Q: An aspartate on a loop of the target pairs with an arginine of the binder, an antibody Fv. The target is an Hfq-related domain-containing protein from Synechococcales.

Target: MEPSSFDPSLPSIRLLQTWIREKKILSLELSEGRRLIGVLIWQDQHCLALQPSDSDDPVLISRSAMLLVRPLPRGL

Starting binder: VH: QVQLQESGPGLVKPSQTLSLTCSFSGFSLTTLFTSDGWIRQPSGKGLEWLAYISYDDDKAYNPSLKSRLTISKDTSKNQVSLKITSVTAADTAVYFCARVGLVQIAYWGQGTLVTVSS VL: DIQMTQSTSSLSASVGDRVTITCRASQRISGYLAWYQQKPGKAVKLLIYYSYLLRSGVPSRFSGSGSGTDYTLTISSLQQEDFATYFCQQSYTDSYTFGQGTKLEIK

Predicted starting complex, target first:
């Protein structure tokens, strides 16, 4: 039995929500060395929705598939 | 499946306005965090970006050309248009429409040659 | 503006060769570098973005590398369809700039 919603007070959830709000360009490292670049659209208890840089269609990423998520630096 | 097709006049006289239209198929102009716009290549010279219009209607213009450029989009026709006023021979180039992603230009059209000549 | 320099304007090679094309930025661009293939009469194709990420559908013989100001595109075993012009582009700033291109010709 899983919760019907996630706890918005968790520090990781709040950081991700900040990045969604700020439209941060993120680098996501997934299992098996796969890397995606994109912007998070929304999140729920199980998934992040990403608009990837290499596709017109959004993707859902399971939270359990992520190894590392970080903003990319940008010159302006 | 994705296609970008430029449409332009081929020949334009000096001092006139050059009008270009790009028709998009296989995606929407409202895809989040994308922009669409124009890049040109004069003969024997490098590529030069001109203007982009974002999914949320924000516009960017090349500062060296900004006073002569107007970009617009028509979401219902899936088209992006560019106007360049007061053209000279220096505006003779191949004009490409392009879809601009977060860190790259994801799609380019085939290009259309525009010649500015009396 | 950030200048992008491809020091080699033309390169001759044979099918099966390993080919390396270089691109230098006038300042550090933190990996914001893409590679494109241009053939006459055809739409320009994206090959590599963010210096090393392969665009879906691009053959694995293409690879990108580099950091800071120096970047390379490598074709590990050249095929007949790979003869084209290749150019780089930085996306570190909103004023995108391009290398002048390297034409890859049949030897």

How should I read the variants?

A: All structures and outcomes here are computed predictions, not experimental measurements. Each variant is made from, and compared with, the best design so far, called the reference. Binder residues are marked VH or VL, and numbering is sequential along each chain.

Q: Does VH F33I damage the interface?

A: Yes, binding likely suffers. The phenylalanine rests against target K23, V39 and Q51, while the isoleucine variant cannot be placed reliably. A branched aliphatic chain seems a poor substitute for the broad ring.

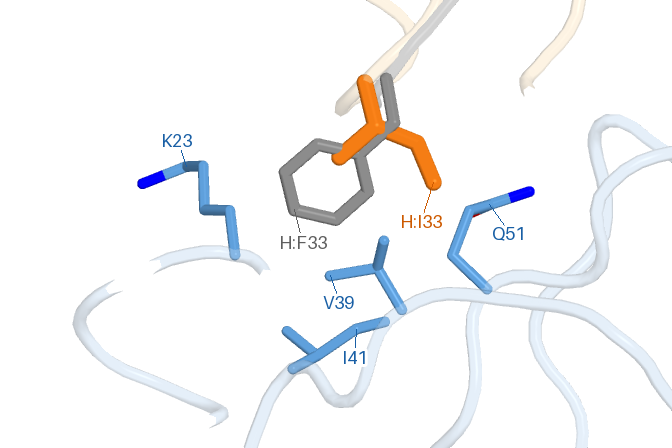
VH F33I is shown with the old side chain gray, the new one orange, and target K23, V39, I41 and Q51 blue. These views use one predicted model apiece and draw its polar contacts as dashes; the text counts only contacts that most of the models share.

Q: How does VL D94E fare against the reference?

A: It is predicted to fare about equally. The aspartate only grazes target L76 and the glutamate finds no lasting contact, so little seems at stake.

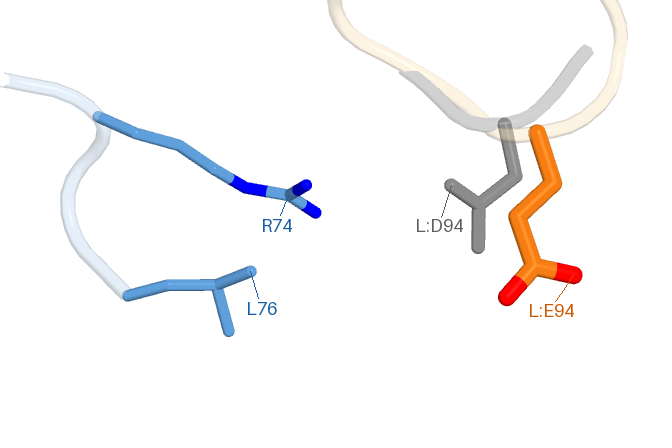
VL D94E is shown with target R74 and L76.

Q: Is binding increased, decreased or unchanged by VL T93Y?

A: Likely unchanged. The threonine brushes target R74 and L76. The tyrosine settles against L76, and VL Y92 gains a hydrogen bond to the R74 backbone, without evident benefit.

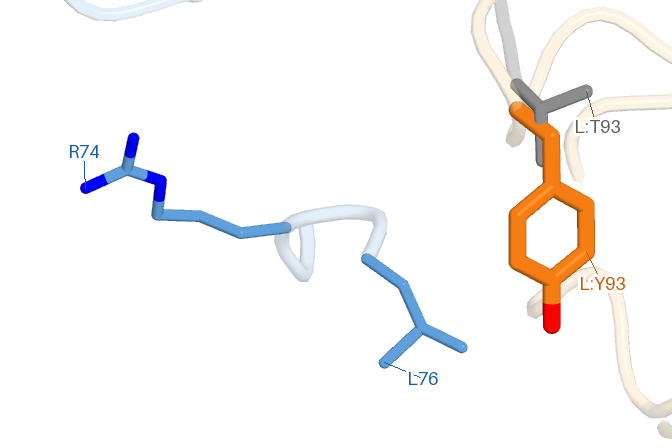
VL T93Y is shown with target R74 and L76.

Q: Does VH V103Y harm the interface?

A: Yes, binding likely suffers badly. The valine lightly touches target I37 and S53, and with tyrosine no dependable binding arrangement emerges. The ring is probably too large for this spot in CDR-H3.

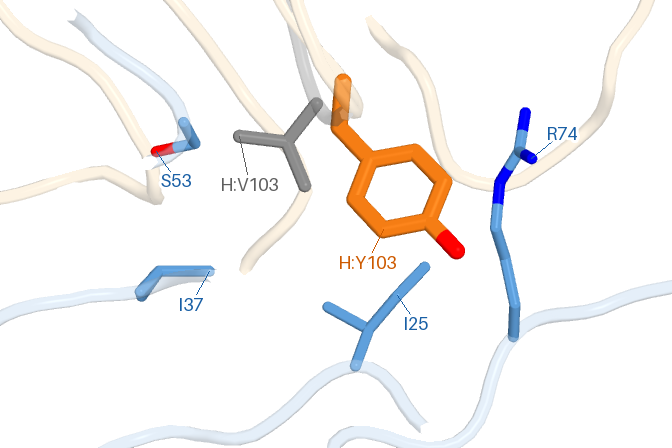
VH V103Y is shown with target I25, I37, S53 and R74.

Q: How does VH T34K compare?

A: It is predicted to fare better and becomes the reference. The threonine has no stable target contact, whereas the lysine lies along target Q51 and hydrogen-bonds to the backbone of P52, S53 and S55. Its length apparently delivers an amino group to the loop's carbonyl oxygens. VH L102 and Q104 also gain hydrogen bonds to target S53.

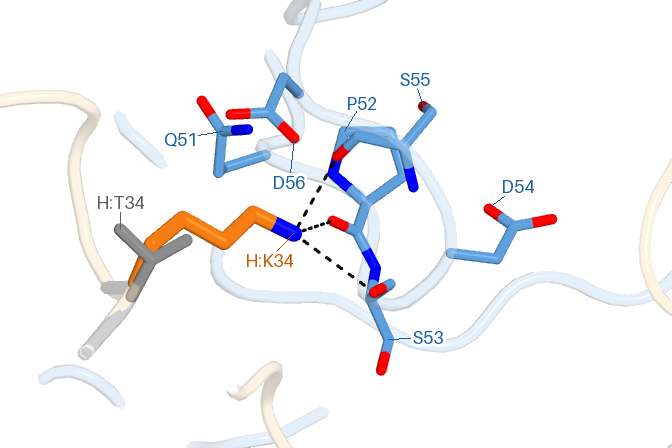
VH T34K is shown with target Q51 through D56.

Q: How would you classify the effect of VH T31K?

A: Predicted binding is unchanged. The threonine skims target Q51 and D56, while the lysine leans on D56 and forms a salt bridge with D57. Contacts elsewhere come and go, including a lost bond from VH L102 to target S53, so the changes may cancel.

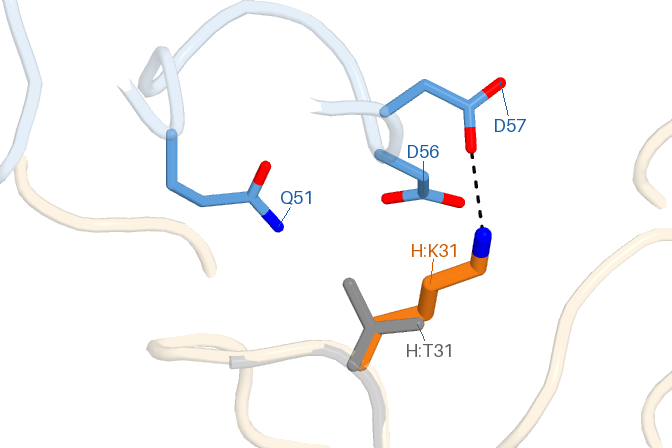
VH T31K is shown with target Q51, D56 and D57.

Q: Would VL Y52H damage the interface?

A: No, binding likely holds. Histidine gives up the tyrosine's packing against target R35 but keeps a hydrogen bond to it, which may suffice. VH V103 also gains contact with target I37.

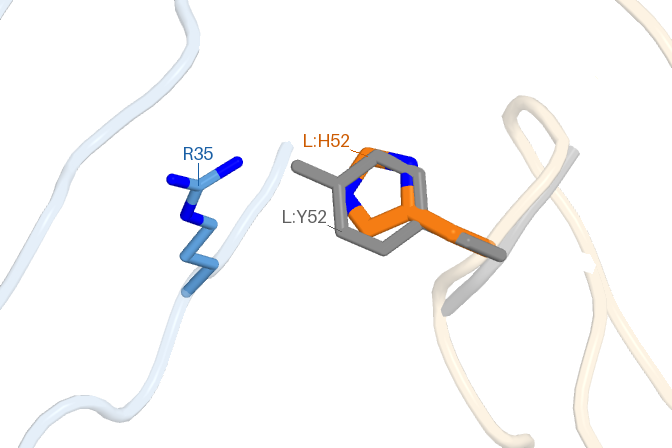
VL Y52H is shown with target R35.

Q: How does VH K34L fare?

A: Worse, by prediction, so the lysine stays. Leucine only brushes target Q51, S55 and D56, and its side chain cannot hydrogen-bond to the loop backbone. The bonds from VH L102 and Q104 to target S53 go too, and new VL contacts with target R74 apparently cannot compensate.

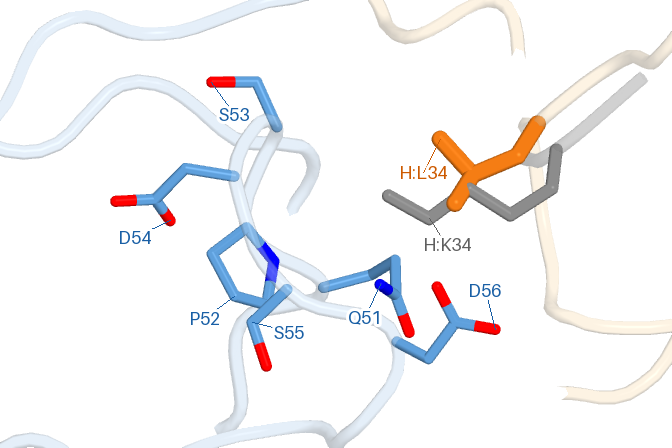
VH K34L is shown with target Q51 through D56.

Q: Does VH F33D raise binding, lower it or leave it alone?

A: It sharply lowers predicted binding. The ring's fit against target K23, V39 and Q51 gives way to an uncertain placement. Aspartate is short and charged, probably an even poorer cover for this partly nonpolar patch than isoleucine.

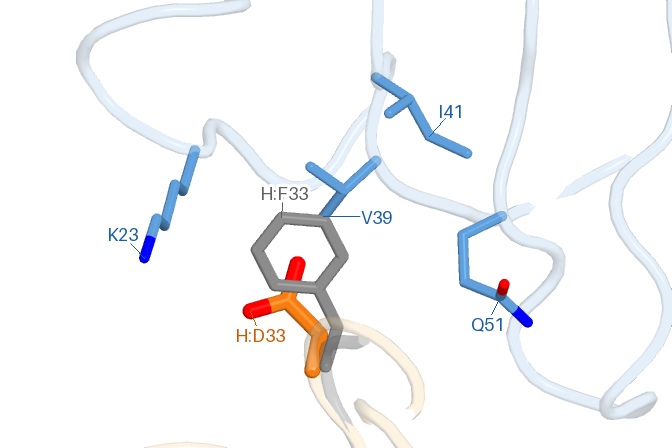
VH F33D is shown with target K23, V39, I41 and Q51.

Q: Does VH A106T hurt the interface?

A: No, it likely benefits binding, and it joins VH K34 in the reference. Alanine makes no consistent target contact, while threonine just reaches target S53 and D54. A small polar group may suit that loop, but such light contacts do not fully explain the gain.

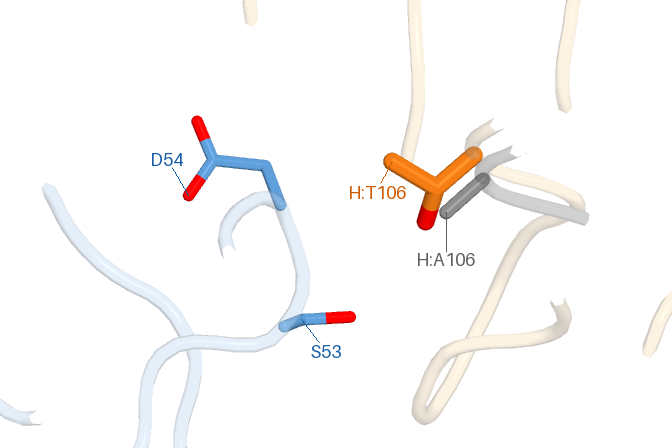
VH A106T is shown with target S53 and D54.

Q: How does VH R99E fare?

A: It is expected to fare worse. The arginine forms a salt bridge with target D56. Glutamate puts a negative charge beside that aspartate, presumably turning attraction into repulsion.

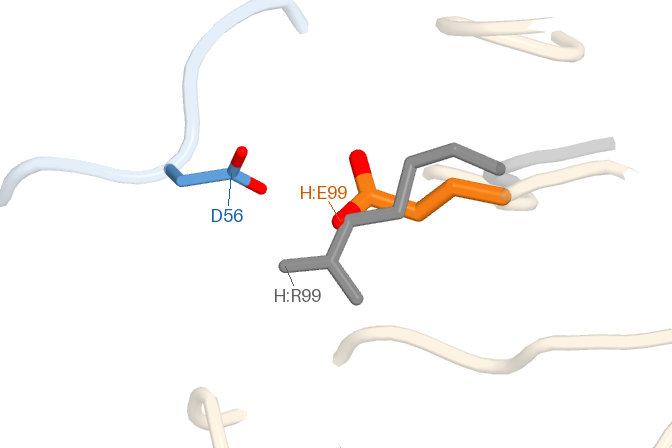
VH R99E is shown with target D56.

Q: How would you class VL R55K?

A: Modelled binding is unchanged. The arginine scarcely reaches target D54, while the lysine hydrogen-bonds to its backbone. That bond may be worth little more than the bonds to water it replaces.

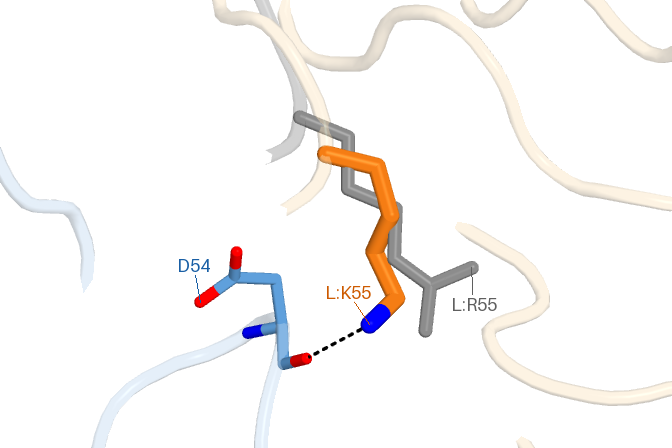
VL R55K is shown with target D54.

Q: Is VH L102P damaging to the interface?

A: No, binding likely improves, and the edit is carried forward. Leucine contacts target I25, G38, V39 and S53, and its backbone bonds to S53. Proline keeps only the packing against I25 and S53. However, VH V103 now meets target I25, and VL Y32 and Y92 gain hydrogen bonds to the target backbone at L72 and G75, respectively. Proline may hold CDR-H3 in a shape that seats both chains better.

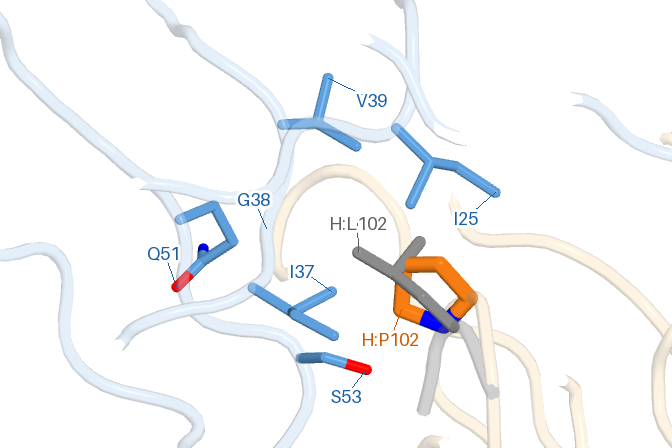
VH L102P is shown with target I25, I37, G38, V39, Q51 and S53.

Q: How does VH D36N compare with the reference?

A: The predictions put them about level. Neither residue keeps contact with the target. VH V103 loses its backbone hydrogen bond to target S53, at no apparent cost.

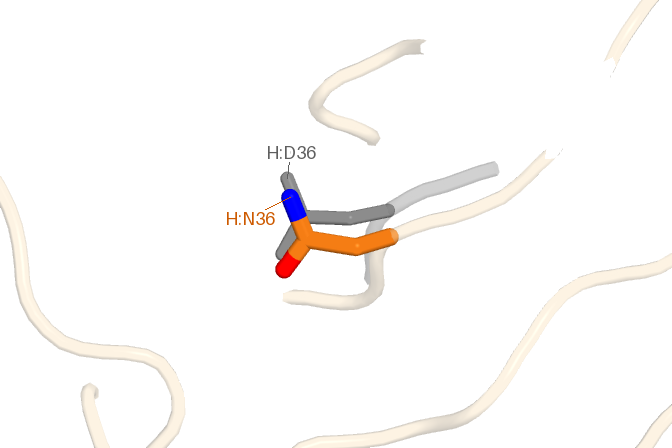
VH D36N is shown, with no target residue near enough to draw.

Q: Is binding up, down or unchanged with VL S56K?

A: Likely unchanged. Serine and lysine both merely graze target D54, so the added charge seems to find no firm partner. VL Y32 loses a hydrogen bond to the backbone of target P73.

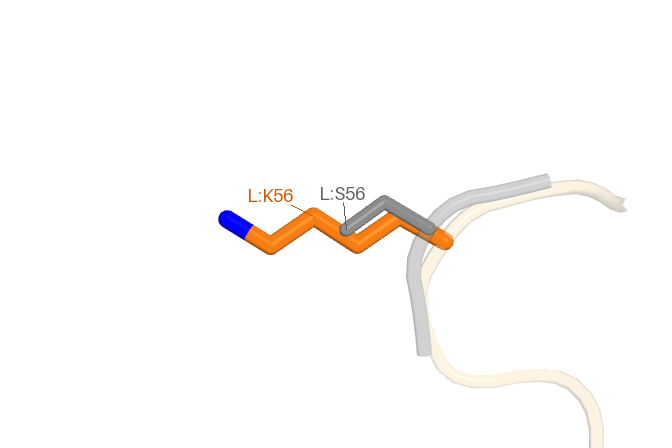
VL S56K is shown, with no target residue within drawing range.

Q: Would VL Y92E harm the interface?

A: Yes, binding likely suffers. The tyrosine lies against target R74 and G75 and bonds to both through its backbone. Glutamate has only a hydrogen bond to the G75 backbone. VH V103 and VL Y32 also lose contacts, though VL R55 gains some with target D54. The ring's surface seems more useful here than a charge opposite to target R74.

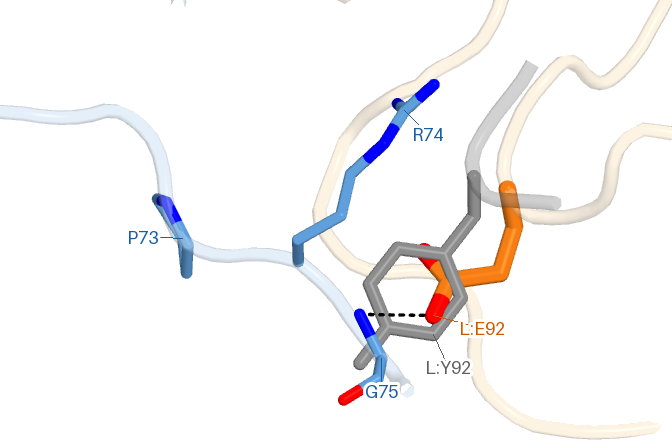
VL Y92E is shown with target P73, R74 and G75.

Q: How does VH V103L fare?

A: It is predicted to fare worse. Valine nestles against target I25 and I37, with its backbone bonded to S53. Leucine keeps I25 and reaches L72 but loses I37 and that bond. VH Q104 loses packing against target S53, and VL Y32 loses its hold on target L72. As with tyrosine here, extra bulk probably disturbs the fit.

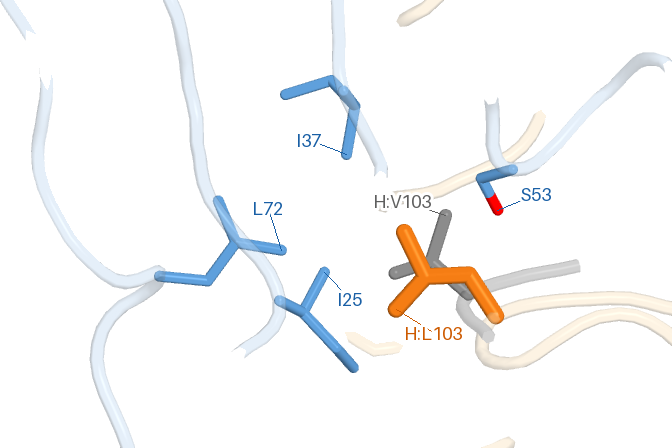
VH V103L is shown with target I25, I37, S53 and L72.

Q: Which design comes out best overall?

A: The one carrying VH T34K, A106T and L102P. It is predicted to bind far better than the start, with a confidently modelled interface.

Its sequence: VH: QVQLQESGPGLVKPSQTLSLTCSFSGFSLTTLFKSDGWIRQPSGKGLEWLAYISYDDDKAYNPSLKSRLTISKDTSKNQVSLKITSVTAADTAVYFCARVGPVQITYWGQGTLVTVSS VL: DIQMTQSTSSLSASVGDRVTITCRASQRISGYLAWYQQKPGKAVKLLIYYSYLLRSGVPSRFSGSGSGTDYTLTISSLQQEDFATYFCQQSYTDSYTFGQGTKLEIK

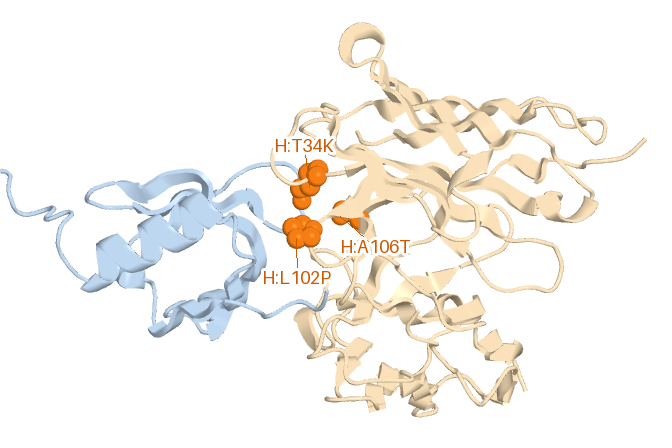
The whole final complex is shown with the target pale blue, the binder pale orange and the side chains that differ from the start as orange spheres.

Q: What does this target want from a binder?

A: Along the target's Q51 to D56 stretch, the predictions favor hydrogen-bond donors and well-placed positive charge: VH K34 for the backbone, VH R99 for target D56, and the small polar VH T106 beside target D54.

On the less polar surface, they favor the aromatic VH F33 over target K23, V39 and Q51, the rigid VH P102 against target I25, and the compact VH V103 against target I25 and I37. At target L72 to G75, they favor keeping the ring of VL Y92. VL Y32 and Y50 also contact that stretch, though no variant tests them.

The predictions argue against acidic residues at VH 33, VH 99 or VL 92, isoleucine at VH 33, leucine at VH 34 and extra bulk at VH 103. An added contact alone, as at VH 31, VL 55 or VL 93, need not improve predicted binding.